Scientist: The target is ribonuclease VapC, with this sequence: MVLDSSVLVQLIFAEPGHRETLEHILEAEVRVVGAPTLVEVGMVLTSRLGPDNLYLLDELLMRLEARVVPFEASHAHQALSAFRRCGKGRHPAALNFGDCLSYAVAKVAGMPLAYVGDDFAQTDLA

The starting minibinder is: MSKKYKGKTIKEVVEERFKGPMIAAAFLTDEQLEELFNYLKNEYGFSPEEIEEFFEEYVDPFRKR

Colleague: All structures and outcomes here are computed predictions, not measurements, and real binding may differ.

Scientist: What does p.Met22Val + p.Ala24Ile + p.Phe27His + p.Phe62Val do to the binder?

Colleague: In its second helix, Met22 and Ala24 graze the target, while Phe27 lies against target Leu56, Glu59, Leu60 and Arg63. Phe62, in its fourth helix, meets target Leu22 and Leu60. Predicted affinity falls sharply, and no reliable binding arrangement emerges. Losing two phenyl rings beside leucines may be responsible, though no replacement is isolated.

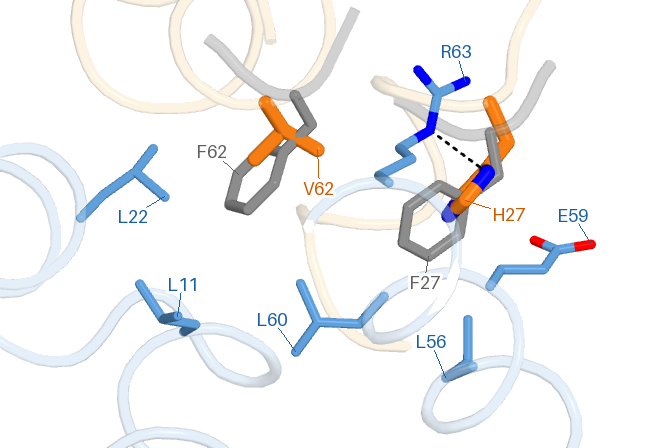
Binder p.Phe27His + p.Phe62Val, with old side chains gray, new ones orange, and target residues including Leu22, Leu56 and Leu60 blue. Throughout, dashed lines are the polar contacts of just the one model drawn; some don't hold up in repeat predictions, and the text doesn't count them.

Scientist: And p.Ile23Val?

Colleague: Binder Ile23, in the second helix, rests on target Ile12 and Leu56. This mutant is predicted to bind worse. Its placement is uncertain, but valine, one carbon smaller, may underfill that hydrophobic patch.

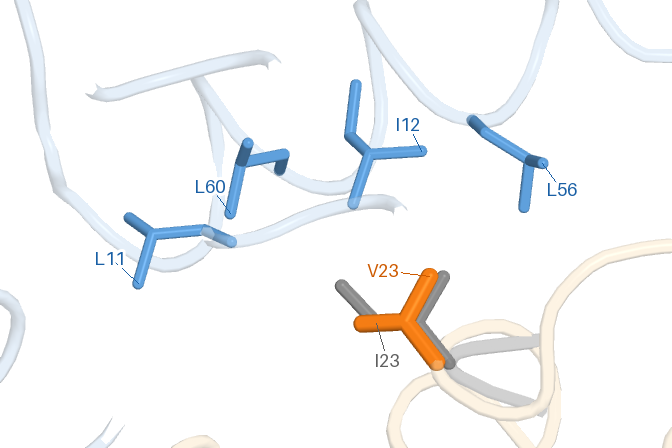
Binder p.Ile23Val beside target Ile12 and Leu56.

Scientist: How about p.Ala24Tyr + p.Ala26Ser + p.Arg63Leu?

Colleague: Binder Ala24 brushes target Tyr55 and Leu56. The backbone of binder Ala26 hydrogen-bonds to target Arg63, which is also near the binder's own Arg63. The combination is predicted to be very damaging. The mutant has no dependable placement; perhaps tyrosine crowds a space that suits alanine.

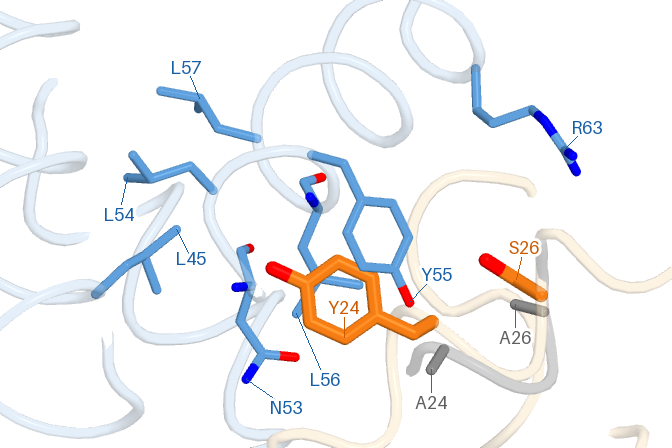
Binder p.Ala24Tyr + p.Ala26Ser, overlaid on the earlier pose, near target Tyr55, Leu56 and Arg63.

Scientist: What happens with p.Glu57Arg?

Colleague: Binder Glu57, in the fourth helix, forms a salt bridge with target Arg19. The replacement is predicted to weaken binding. The new arginine hardly reaches Arg19, probably because like charges repel. Binder Pro61 also loses contact with it, and binder Phe62 loses its backbone hydrogen bond to target Arg63.

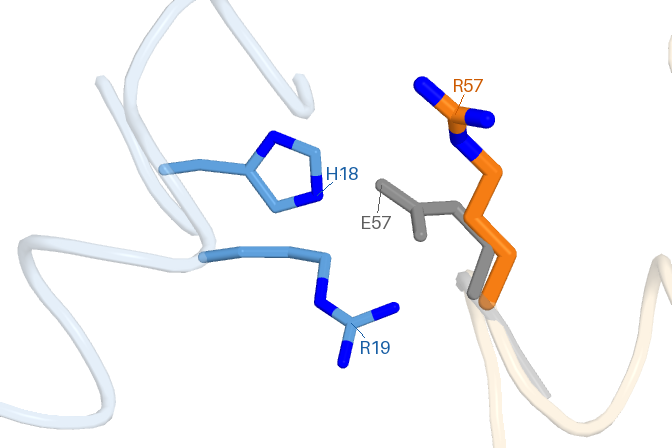
Binder p.Glu57Arg beside target His18 and Arg19.

Scientist: And p.Met22Ser + p.Phe27Asn + p.Glu57Leu + p.Tyr58Asn?

Colleague: On the binder, Met22 grazes target Ala14, Phe27 covers target leucines, Glu57 supplies the salt bridge, and Tyr58 touches target Ala14 and His18. This is a far poorer predicted binder, with no trustworthy pose. Removing two aromatic rings and a charge pair plausibly strips away too much interface.

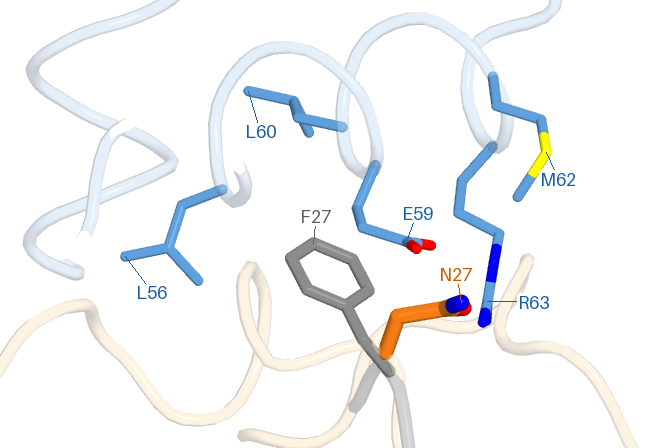
Binder p.Phe27Asn, overlaid on the earlier pose, near target Leu56, Glu59 and Leu60.

Scientist: What about p.Phe62Val alone?

Colleague: Binder Phe62 sits against target Leu22 and Leu60. Predicted affinity falls. Valine touches target Arg63 instead, apparently too short to reach the leucines. Binder Arg63 gains a backbone hydrogen bond to target Arg63, but binder Pro61 leaves target Arg19.

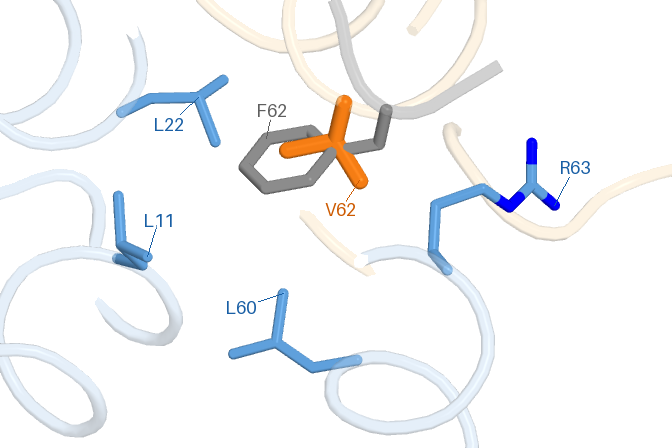
Binder p.Phe62Val near target Leu22, Leu60 and Arg63.

Scientist: And p.Pro21Glu + p.Ala26Val + p.Phe62Val?

Colleague: Pro21, in a binder loop, contacts target Leu49 and Leu56, while binder Ala26 and Phe62 make backbone hydrogen bonds to target Arg63. The mutant is predicted to bind much worse and cannot be placed reliably. Putting a charge among leucines may compound the loss of the ring.

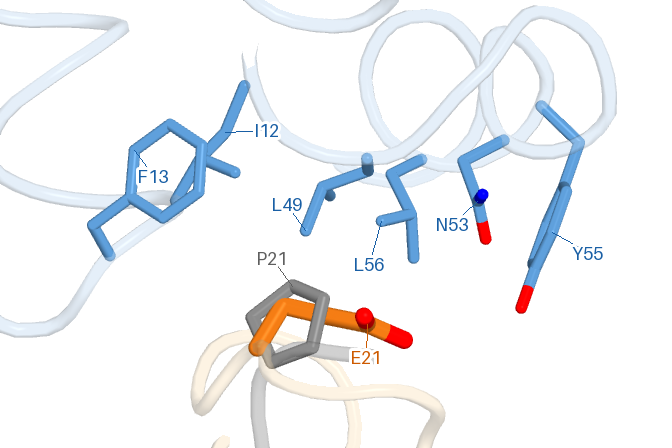
Binder p.Pro21Glu near target Leu49 and Leu56.

Scientist: What comes of p.Ala24Phe + p.Ala26Leu + p.Asp60Ile + p.Arg63Lys?

Colleague: Binder Ala24 skims target Tyr55 and Leu56, binder Ala26 and Arg63 adjoin target Arg63, and binder Asp60 has no stable contact. Predicted affinity drops steeply. No convincing complex emerges, possibly because the alanine sites lack room for bulky side chains.

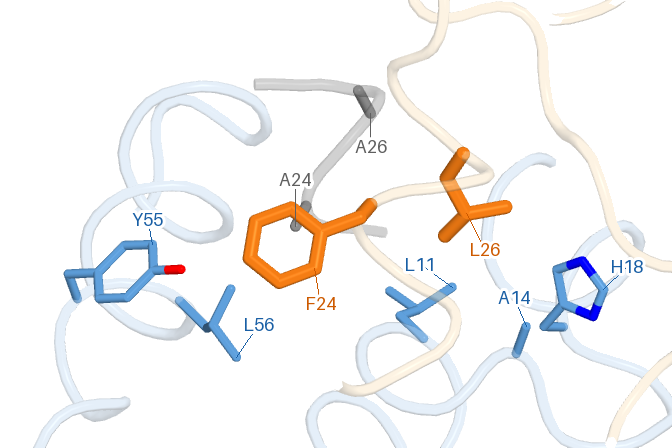
Binder p.Ala24Phe + p.Ala26Leu with target Ala14, His18, Tyr55 and Leu56.

Scientist: And p.Phe62Tyr?

Colleague: Binder Phe62 contacts target Leu22 and Leu60, with its backbone bonded to target Arg63. The replacement is predicted to strengthen binding, so this mutant succeeds the starting design as the reference. Tyrosine keeps the same contacts, which leaves the gain unexplained. Its hydroxyl might suit a partly exposed edge of the patch.

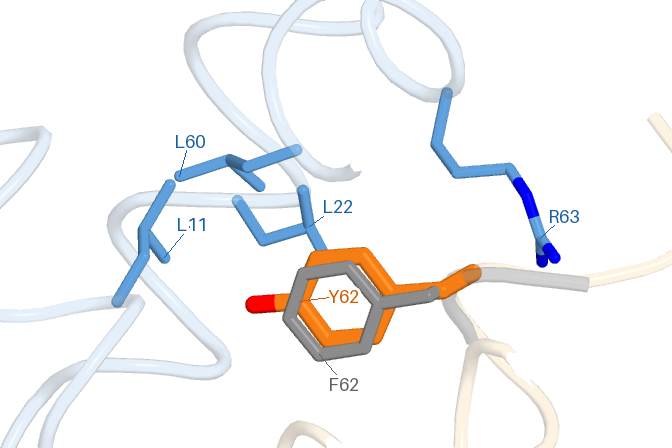
Binder p.Phe62Tyr near target Leu22, Leu60 and Arg63.

Scientist: On that reference, what does p.Ser47Thr + p.Asp60Glu + p.Lys64Arg do?

Colleague: None of these binder residues touches the target consistently. The replacements are predicted to be tolerated, with essentially no change, and are not kept. The new side chains are chemically similar and also make no lasting contact, which probably explains it.

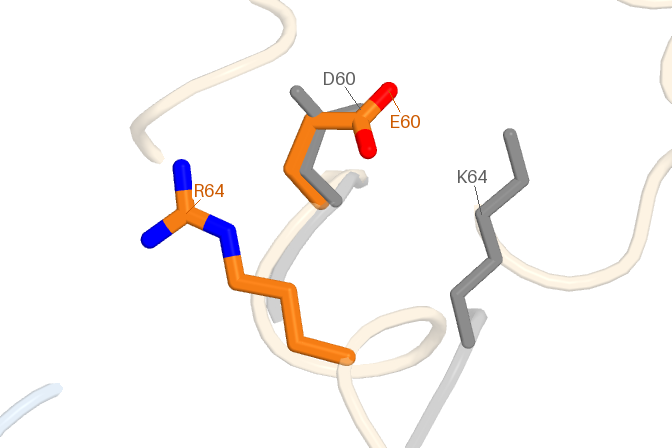
Binder p.Asp60Glu + p.Lys64Arg, with no target residue near enough to draw.

Scientist: How about p.Ala24Val + p.Ala26Ser + p.Glu56Asp + p.Tyr62Phe?

Colleague: Binder Ala24 brushes target Tyr55 and Leu56. Backbone hydrogen bonds link binder Ala26 and Tyr62 to target Arg63, and binder Glu56 to target Arg19. This mutant is predicted to bind far worse, and its pose is unresolved. Giving up the tyrosine probably contributes, but the other effects cannot be separated.

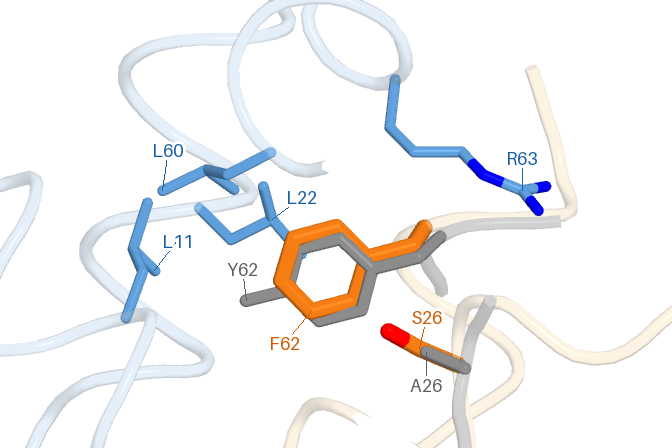
Binder p.Ala26Ser + p.Tyr62Phe near target Leu22, Leu60 and Arg63.

Scientist: And p.Lys6Gly + p.Met22Val + p.Lys41Glu + p.Lys64Arg?

Colleague: Of these binder residues, only Met22 reaches the target, lightly, at Ala14. Predicted affinity rises, and all four replacements enter the reference. Binder Val22 still only grazes Ala14, the others remain out of contact, and binder Ile23 loses target Leu56. The contacts do not account for the improvement.

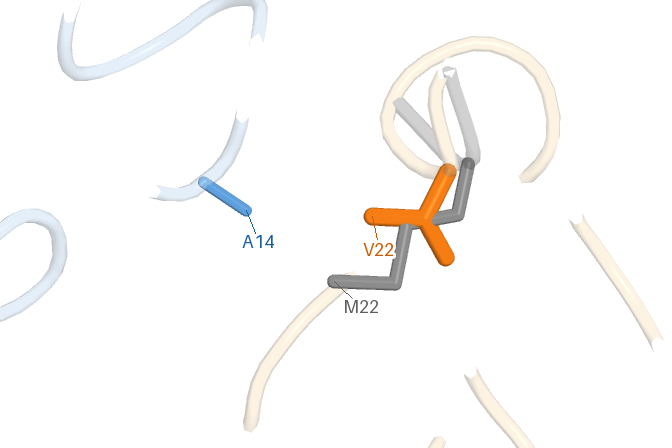
Binder p.Met22Val beside target Ala14.

Scientist: What happens with p.Ala26Ser + p.Asp60Leu + p.Tyr62Phe?

Colleague: Binder Ala26 bonds to target Arg63, binder Asp60 has no steady partner, and binder Tyr62 covers target Leu22 and Leu60. The set is predicted to weaken binding greatly. Those contacts survive, and binder Phe62 adds a backbone hydrogen bond to target Arg63. The two chains' Arg63 residues now lie close and may repel, though that hardly explains so large a loss.

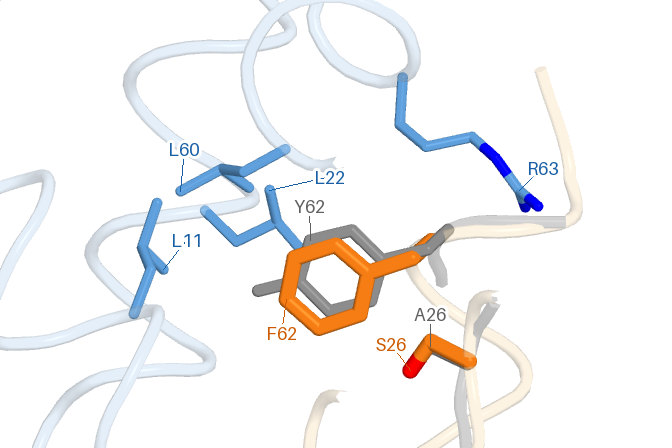
Binder p.Ala26Ser + p.Tyr62Phe with target Leu11, Leu22, Leu60 and Arg63.

Scientist: And p.Tyr62Met?

Colleague: Binder Tyr62 lies on target Leu22 and Leu60. Methionine gives a poorer predicted binder. It reaches both leucines and target Arg63, and binder Ile23 regains target Leu56. However, binder Glu56 loses its hydrogen bond to target Arg19, and the two Arg63 residues approach. A rigid ring may position this helix better than a flexible chain.

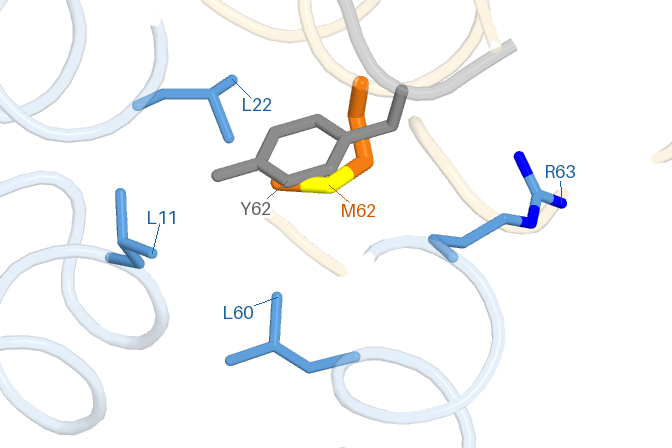
Binder p.Tyr62Met near target Leu22, Leu60 and Arg63.

Scientist: What about p.Val22Ile + p.Phe27Tyr + p.Tyr62Trp + p.Arg63Asp?

Colleague: Binder Val22 and Arg63 make only glancing contacts, whereas binder Phe27 and Tyr62 share target Leu60. Predicted affinity falls a long way, with no credible pose. Enlarging both rings could overcrowd the patch, although no single replacement can be blamed.

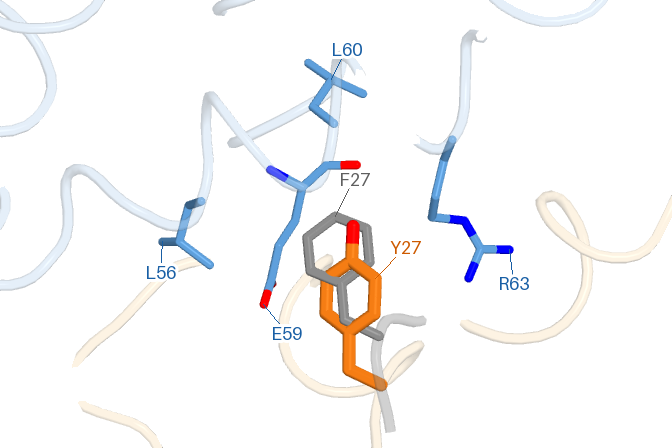
Binder p.Phe27Tyr near target Leu56, Glu59, Leu60 and Arg63.

Scientist: And p.Phe27Tyr + p.Glu56Ala + p.Tyr62Arg + p.Arg65Glu?

Colleague: The two binder rings cover target leucines, binder Glu56 bonds to target Arg19, and binder Arg65 touches target Leu26. Together the replacements are predicted to be severely damaging. The binding geometry is uncertain, but a hydroxyl and a charged arginine may be poor partners for those leucines.

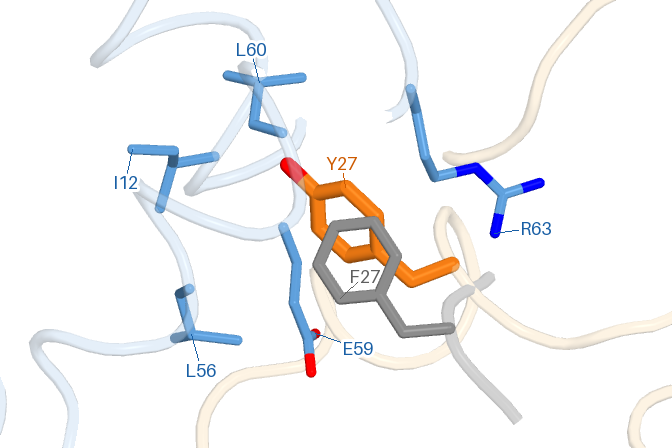
Binder p.Phe27Tyr with target Ile12, Leu56, Glu59 and Leu60.

Scientist: What does p.Val22Met + p.Glu41Lys + p.Tyr62Phe do?

Colleague: Binder Val22 grazes target Ala14, Glu41 in the binder's third helix has no regular contact, and binder Tyr62 meets target Leu22 and Leu60. Restoring the starting residues is predicted to weaken binding greatly. Their own contacts are unchanged, and binder Phe27 gains a backbone hydrogen bond to target Arg63. But binder Pro21 leaves target Ile12, and binder Glu57 loses its packing against target His18 and Arg19, suggesting a shifted fit.

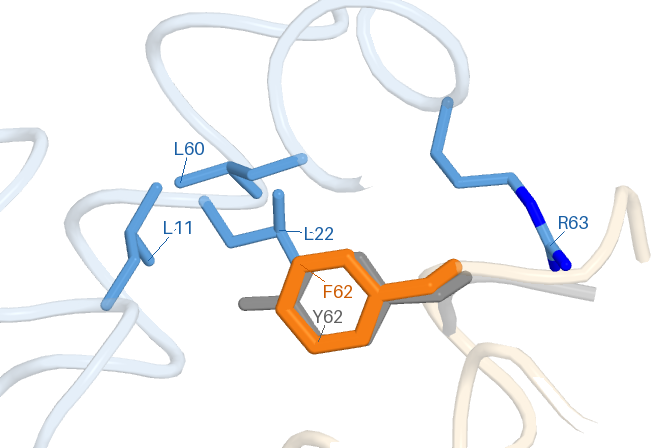
Binder p.Tyr62Phe near target Leu22 and Leu60.

Scientist: And p.Ile10Ala + p.Lys11Arg + p.Ile23Leu?

Colleague: In the binder's first helix, Ile10 has no stable target contact and Lys11 skims target Phe13 and Ala14. Binder Ile23 rests on target Ile12. The combination is predicted to be advantageous and becomes the reference. Binder Arg11 hydrogen-bonds to the backbone of target Phe13 and Ala14 and lies against Ala14. Binder Leu23 keeps target Ile12, while binder Ala10 stays out of contact. Arginine's multiple hydrogen-bond donors offer a plausible reason, but its contribution is not isolated.

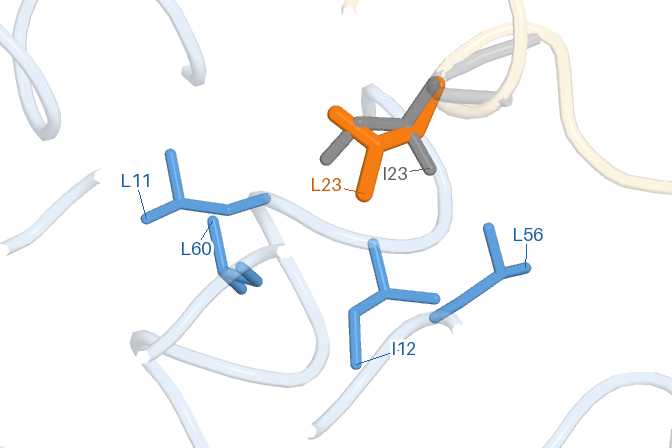
Binder p.Ile23Leu near target Ile12 and Leu56.

Scientist: Which design comes out best overall?

Colleague: That mutant, which is predicted to bind far better than the start, with a confidently modelled interface. It carries p.Lys6Gly + p.Ile10Ala + p.Lys11Arg + p.Met22Val + p.Ile23Leu + p.Lys41Glu + p.Phe62Tyr + p.Lys64Arg.

Its sequence is: MSKKYGGKTAREVVEERFKGPVLAAAFLTDEQLEELFNYLENEYGFSPEEIEEFFEEYVDPYRRR

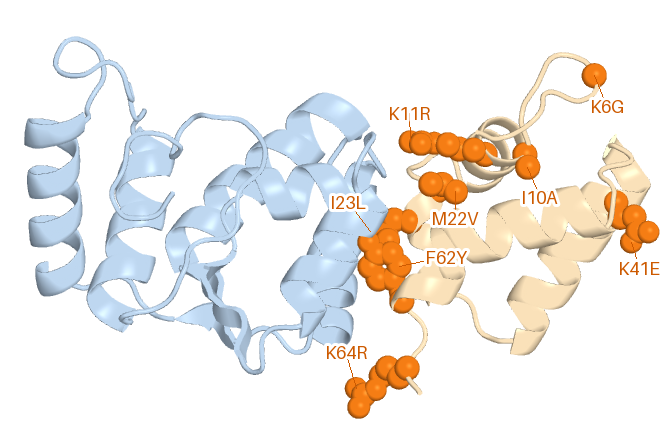
The final complex, with the target pale blue, the binder pale orange, and side chains that differ from the start as orange spheres.

Scientist: So what does this target want from a binder?

Colleague: The predictions favor hydrophobic cover for target Ile12, Leu22, Leu49, Leu56 and Leu60. The binder supplies it with Pro21, leucine or isoleucine at 23, Phe27, and Tyr62, where tyrosine is preferred to phenylalanine or methionine.

Around that patch, they favor binder Glu57 pairing with target Arg19 and hydrogen-bonding to target His18, binder Tyr58 against target Ala14 and His18, and binder Arg11 reaching the target backbone. The backbones of binder Ala26 and Tyr62 hold target Arg63.

On the binder, they disfavor valine at 23 or 62 and arginine at 57. Keeping its Ala24 and Ala26 small and its Phe27 unchanged also looks prudent, although that evidence comes only from combined replacements.